The surface that this binder covered was made of a helix near the end of the target's chain, the tail that followed it, a nearby loop and the edge of another helix. It offered a mix of charged and hydrophobic side chains, including a tryptophan. The target was an OCRE domain-containing protein from Prymnesiophyceae, and the binder was a helical minibinder of 85 residues.

The target sequence: MPAERCFCAAARPPAQRCIDTIYAALVDAKEAAAVATPSETFEPSLDADGKILLELGEKGQYGLEALPDGRVLLFSPLIGPRYYDWDAENEWFYDKADGHLLVELLVRELMHITSVCVNL

The starting design: QEEEEEEEEEEEAEELLEFFRENMPEFFIYFEEYIYEKIKDPKRRHRKLRKLRRIFSKLRKAKNVRHFAQAKKELIKFFMEILLQ

The two are predicted to dock like this:
Amino acid sequence: MPAERCFCAAARPPAQRCIDTIYAALVDAKEAAAVATPSETFEPSLDADGKILLELGEKGQYGLEALPDGRVLLFSPLIGPRYYDWDAENEWFYDKADGHLLVELLVRELMHITSVCVNL
Amino acid sequence: QEEEEEEEEEEEAEELLEFFRENMPEFFIYFEEYIYEKIKDPKRRHRKLRKLRRIFSKLRKAKNVRHFAQAKKELIKFFMEILLQ
């Protein structure tokens, strides 16, 4: 008989786990931003399709979504759309074109644009 | 006289805290670039960058000069560890 997959802990696809992890970190960062810079917009939300939208007011907006093929799509106001692939060995999302990690790019851009430190 | 020196030291610490807050993005990017230059293994680099982000989150959330000084000690220790490897 083929080995049956264990469902003891329902494993979410890596892209969805990535989205959930990033969203939680953005929500935590919003709380800190509301105290430090209350007049600046930093509004993360998760839509019905599970896509992240981060509103930054006149600074633009970020979008992140898990794609059906297992990739993560980032929409950045600075660099536009970027696709990130799952590295199962290292358990991170990376850009095939340059090898940079999704979370490293996102945190760097948000620090630069908003001075908000996202703990990822 | 001793009271005046303590007041001046606390005022200087508060000025350093405010200077750091005003320039935090530049400090973070500087340290991030240093880590990219110093550590070429992507797995080690990722771990160090995550620790850098945790420390900077503490620096940003510091409520007073004592909390700030504690997080600053953590940052210094972190970079000493990188220098010594």

Nothing here was measured: the structures and the effects on binding all came from a structure prediction model, and are best taken as plausible guesses.

At the start, the binder's first helix laid P25 and F28 against the target around M111, while its E32 and E33 formed salt bridges with target R108. Its second helix ran from target W92, past E104 and V107, to S115 and A32. Each round made an edit to the best design so far, which I will call the reference.

Round one tried K43->F, early in the binder's second helix, and predicted affinity fell. The lysine had only grazed target E89, N90 and W92, yet with phenylalanine there the binder could no longer be placed reliably. An aromatic ring beside a tryptophan can look attractive, but this spot also bordered an acid and an amide, and may have been better suited to a flexible, positive side chain. The starting design stayed the reference.

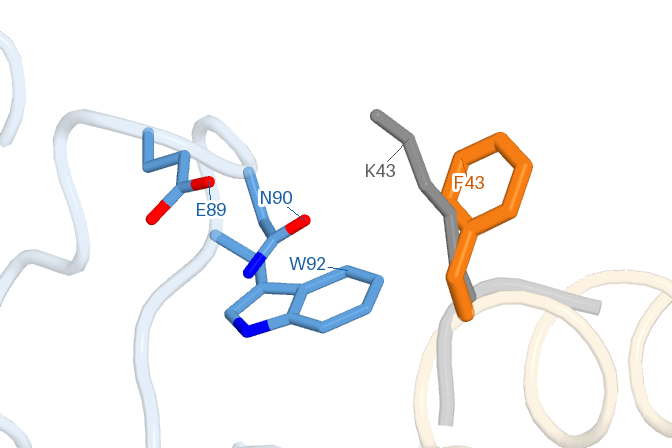
The K43->F edit beside target E89, N90 and W92, with the old side chain in gray, the new one in orange and the target's residues in blue. The close-ups each come from a single predicted structure, whose polar contacts are dashed; some don't hold up in repeat predictions, and the text doesn't count them.

In round two, F56->A was predicted to diminish binding sharply. This phenylalanine of the second helix had made only light contact with target C117, and the alanine variant had no dependable docked position. So slight a contact hardly explained so large a loss. Perhaps the ring also filled space that held the binder's helices in shape, which a methyl group could not do.

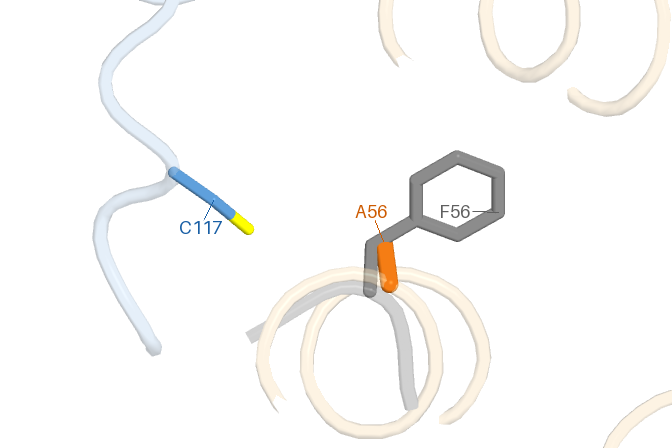
F56->A near target C117, with the variant superimposed on the earlier design's pose.

Round three brought K43->R, and expected affinity held about level. Where lysine had skimmed the target loop, arginine rested against W92. Elsewhere, binder M24 met target S115 and binder I29 met target H112. Keeping a long, positive side chain seemed acceptable here, but the added contacts brought no clear benefit, and the edit was left behind.

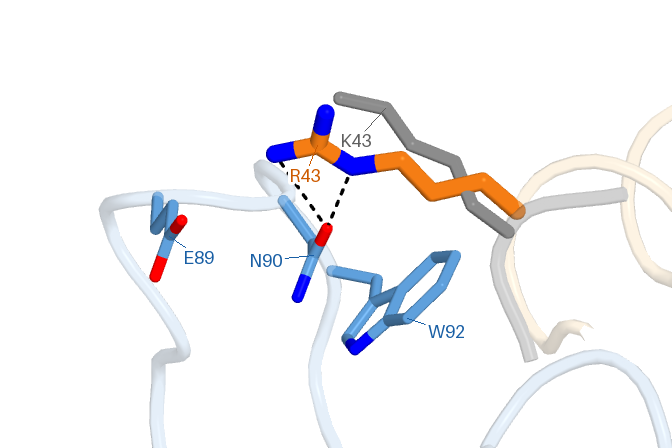
K43->R alongside target E89, N90 and W92.

With F28->E in round four, predicted affinity dropped steeply. From the first helix, the phenylalanine had lain against target V107 and M111, and once it became glutamate the model could not settle on a trustworthy complex. The likely reason was that a carboxylate pays heavily for leaving water, and valine and methionine offered it neither a countercharge nor a good hydrogen bond in return. F28 stayed.

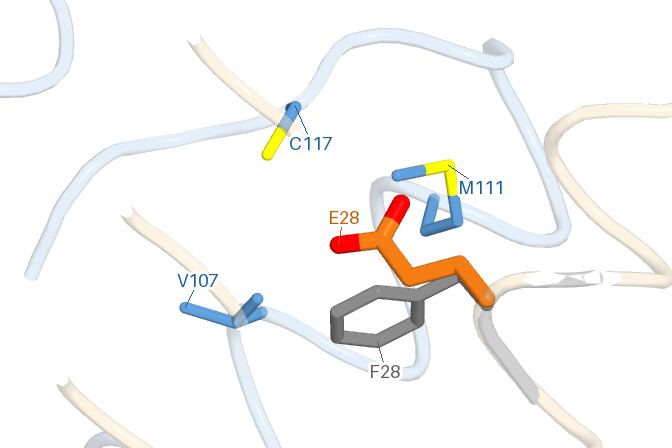
F28->E overlaid on the earlier design's pose, with target V107, M111 and C117.

R54->V, in round five, left predicted binding essentially unchanged. Arginine and valine alike just brushed target N119 from the second helix. Binder I29 gained a contact with target H112 and binder H46 a hydrogen bond to target E104, while binder K61 lost touch with target A32. Since two such different side chains fared alike, the one at position 54 probably contributed little. The reference remained as it was.

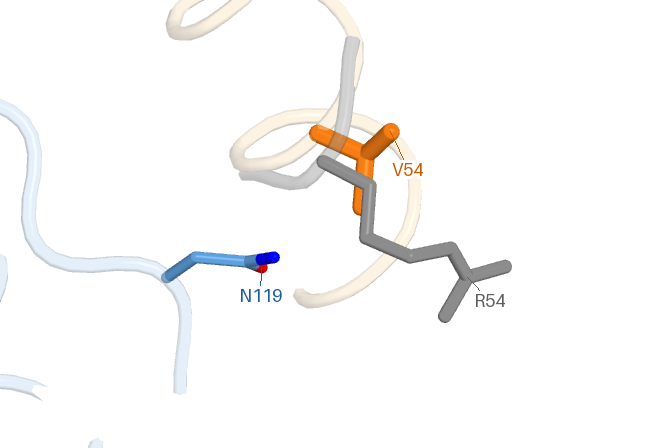
R54->V next to target N119.

Round six tested M24->A, which was expected to reduce affinity. The methionine, in the first helix, had held no consistent contact with the target, but the alanine variant's placement became uncertain. The contacts did not account for this. Methionine may have supported the neighboring stretch of the binder, which carried P25 and F28, and it was retained.

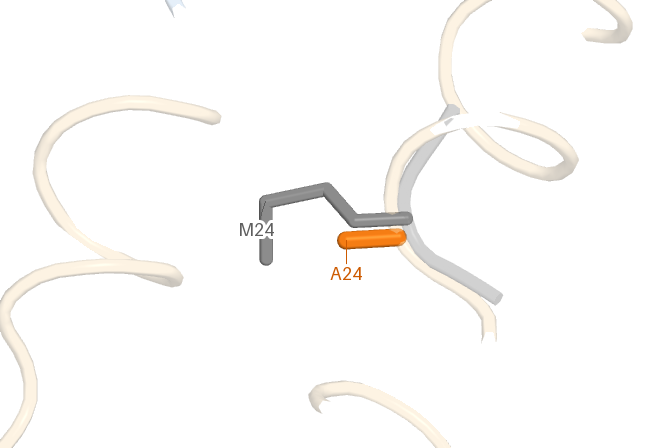
M24->A, with no target residue near enough to be drawn.

In round seven, R50->E made little difference to predicted affinity. The arginine, in the second helix, had leaned on L120, the target's last residue, and glutamate scarcely reached it. Meanwhile the hydrogen bond from binder H46 to target E104 appeared again. That even a charge reversal was tolerated suggested that the positive charge at position 50 was dispensable. The edit was not adopted.

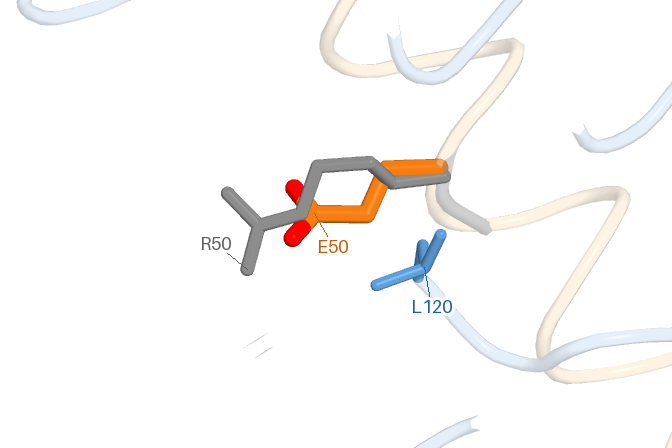
R50->E beside target L120.

Round eight made the edit R53->Y, and it was predicted to boost binding greatly. In the middle of the second helix, both the old arginine and the new tyrosine sat against target V107. The difference in contacts showed up two turns away, where binder H46 now both pressed against target E104 and hydrogen bonded to it.

A broad, fairly rigid ring plausibly covered the hydrophobic surface around V107 better than a mobile, charged chain, and may have seated the helix more snugly. I would not credit the H46 hydrogen bond alone, because it had appeared in rounds five and seven without any clear gain. The design with Y53 became the reference.

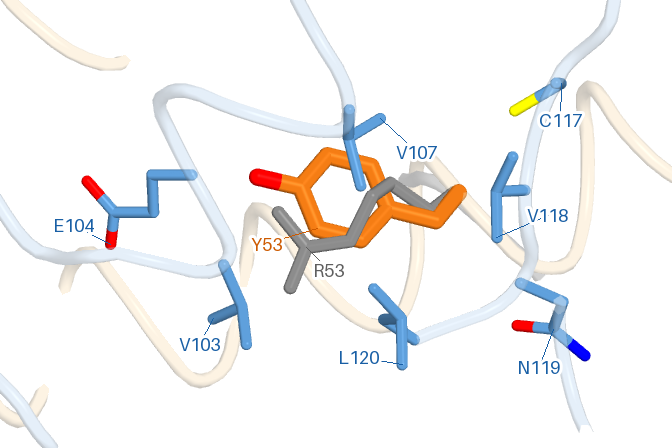
R53->Y among target V103, E104, V107 and the stretch from C117 to L120.

Next, in round nine, came R60->Q, and predicted affinity rose. Toward the end of the second helix, the arginine had made a hydrogen bond to the backbone of target S115. Glutamine kept that bond, added one to the backbone of C117, and nestled against target A32, A36 and V116. Other parts of the binder joined in: Y53 reached target L120, R54 made a backbone hydrogen bond with target N119, and K61 met target E31.

An arginine side chain can only donate hydrogen bonds, whereas glutamine's amide can both donate and accept, which makes it a natural partner for an exposed stretch of backbone. Being shorter and neutral, it probably also fitted more easily beside the alanines and valine. Q60 was carried forward with Y53 as the new reference.

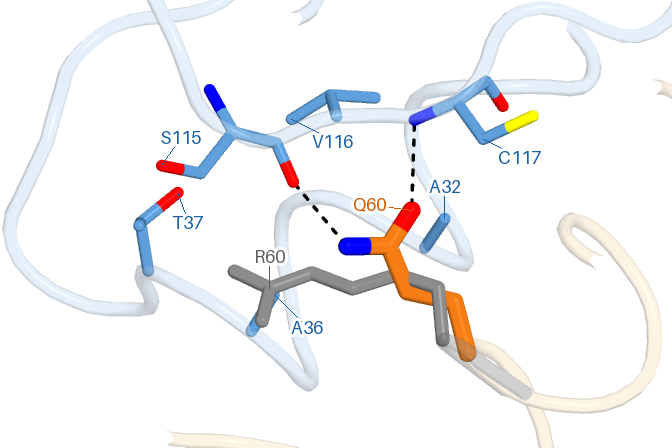
R60->Q with target A32, A36, T37, S115, V116 and C117.

P42->F followed in round ten, with no appreciable change in expected affinity. At the start of the second helix, proline had already lain against target W92, and phenylalanine did the same. Binder K43 also came up against W92, and binder F28 against target C117. Proline's ring pairs well with aromatic faces, so the larger ring may have had little to add. The reference kept its proline.

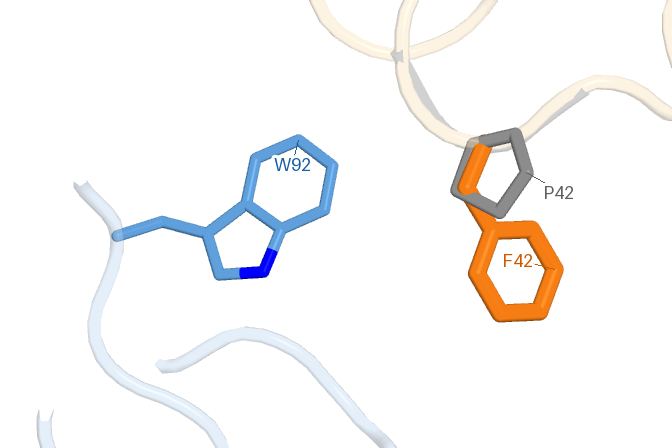
P42->F beside target W92.

For round eleven the edit was R50->K, and predicted binding stayed about where it was. In the current reference, the arginine hydrogen bonded to the backbone of target L120, and lysine exchanged that bond for simple contact with the same residue. Taken with the earlier glutamate, this suggested a permissive position, and R50 was left in place.

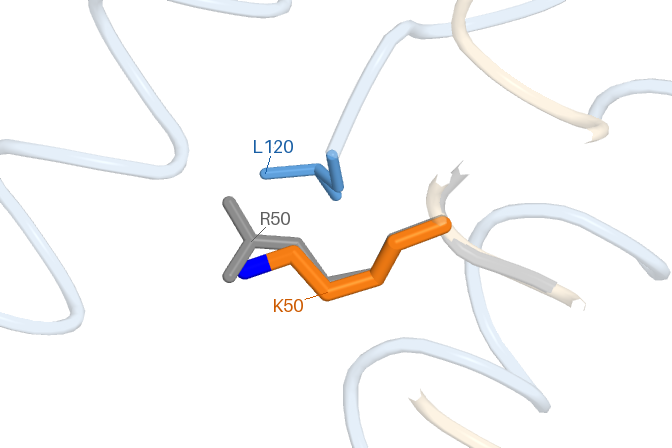
R50->K next to target L120.

Round twelve tried Y53->R, which was predicted to diminish binding. Tyrosine had covered target V107 and L120. The restored arginine touched V107 and E104 and hydrogen bonded to the backbone of L120, so it was hardly short of partners. However, binder H46 lost its contacts with target V103 and E104, including the hydrogen bond.

This reversal showed that tyrosine was still preferred with Q60 present. It also fitted the idea that the ring helped to position its neighbors, an effect one would miss by looking only at the edited residue. Y53 stayed in the reference.

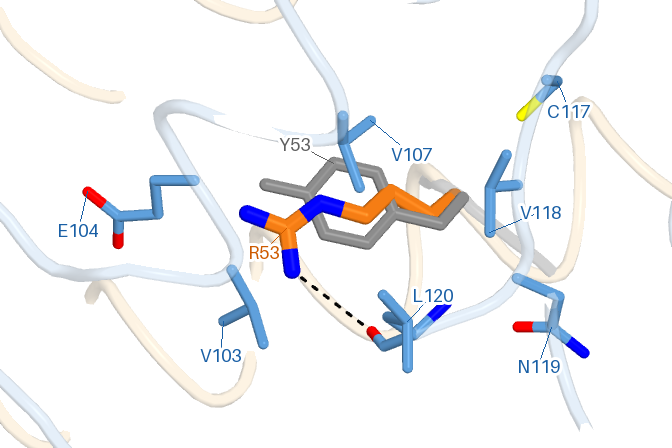
Y53->R amid target V103, E104, V107 and residues C117 through L120.

In round thirteen, K43->R was made again, now alongside Y53 and Q60, and expected affinity hardly moved. Lysine had been in glancing contact with target N90 and W92, and arginine formed a hydrogen bond to N90. An exposed hydrogen bond competes with water, which may be why this one earned so little. The edit was again set aside.

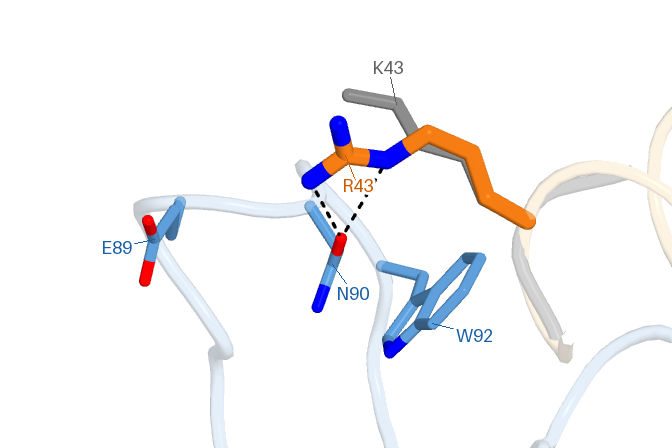
K43->R near target E89, N90 and W92.

K63->R, the edit of round fourteen, was about neutral for predicted binding. The position lay in the loop after the binder's second helix, and either side chain only skirted target E31. Exchanging one positive residue for another at the rim presumably left the chemistry much the same, and the reference did not change.

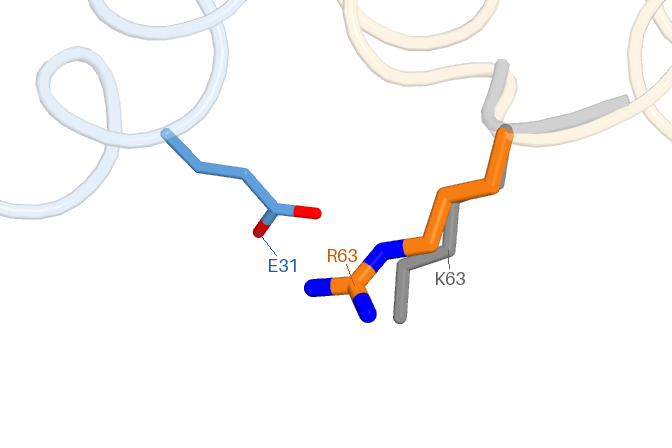
K63->R alongside target E31.

Round fifteen introduced F78->L, and predicted affinity was much as before. In the third helix, neither residue had a lasting contact with the target, although binder K43 did settle against target W92 in the variant. Leucine apparently kept enough hydrophobic bulk for whatever this position did within the binder. It was not carried forward.

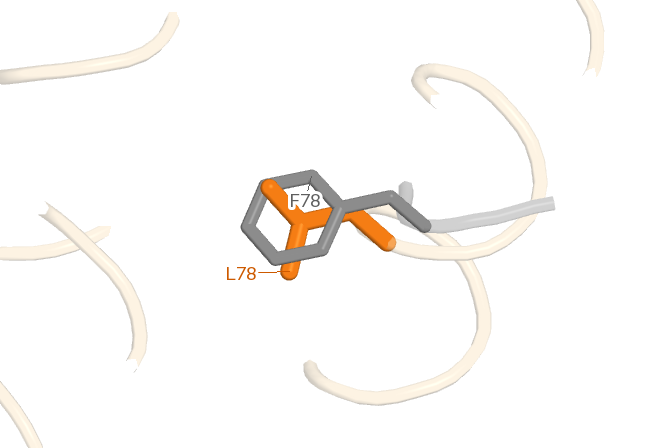
F78->L, with no target residue close enough to show.

In round sixteen, E11->Q had no evident effect on expected affinity. Neither the acid nor the amide, early in the first helix, engaged the target in any steady way, so the lost charge probably lay too far from the interface to matter. The reference kept E11.

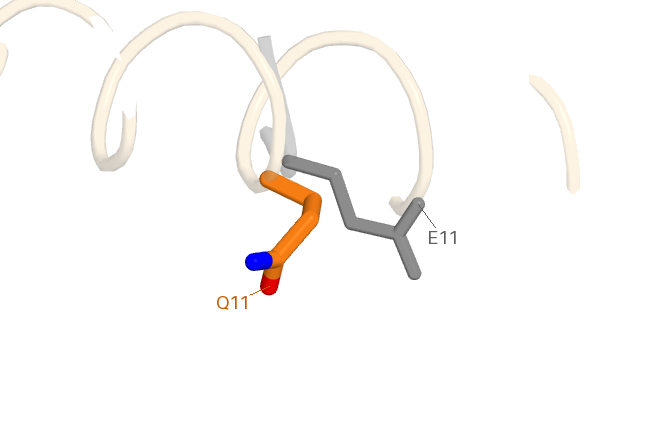
E11->Q, with no target residue within drawing range.

The best design overall was therefore the one from round nine, carrying R53->Y + R60->Q. It was predicted to bind far better than the starting design, and its interface was modelled with confidence.

The final design: QEEEEEEEEEEEAEELLEFFRENMPEFFIYFEEYIYEKIKDPKRRHRKLRKLYRIFSKLQKAKNVRHFAQAKKELIKFFMEILLQ

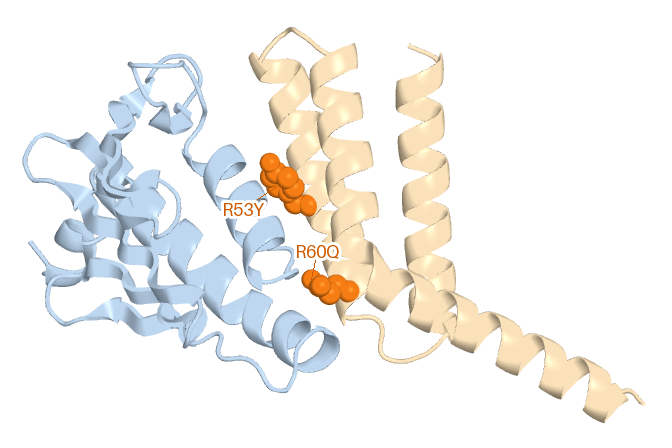
The whole final complex, with the target in pale blue, the binder in pale orange and the side chains that differ from the start as orange spheres.

So what did this target want from a binder? The predictions favored hydrophobic cover over target V107 and M111, supplied by phenylalanine at binder position 28 and tyrosine at 53, together with a neutral amide at 60 that could pair with the backbone of target S115 and C117. They also favored keeping the bulk of binder F56 and M24, which looked marginal at first but rested against target C117 and M111, respectively, in the final model. Around these, binder E32 and E33 paired with target R108, and binder Y36 and H46 hydrogen bonded to target E104, though no edit tested those positions.

The substitutions tried at binder positions 11, 42, 50, 54, 63 and 78 made little difference, and position 43 accepted either lysine or arginine. What the predictions argued against was an acid at 28, alanine at 24 or 56, phenylalanine at 43, and arginine at 53 or 60, where an aromatic ring and an amide appeared to suit the target better.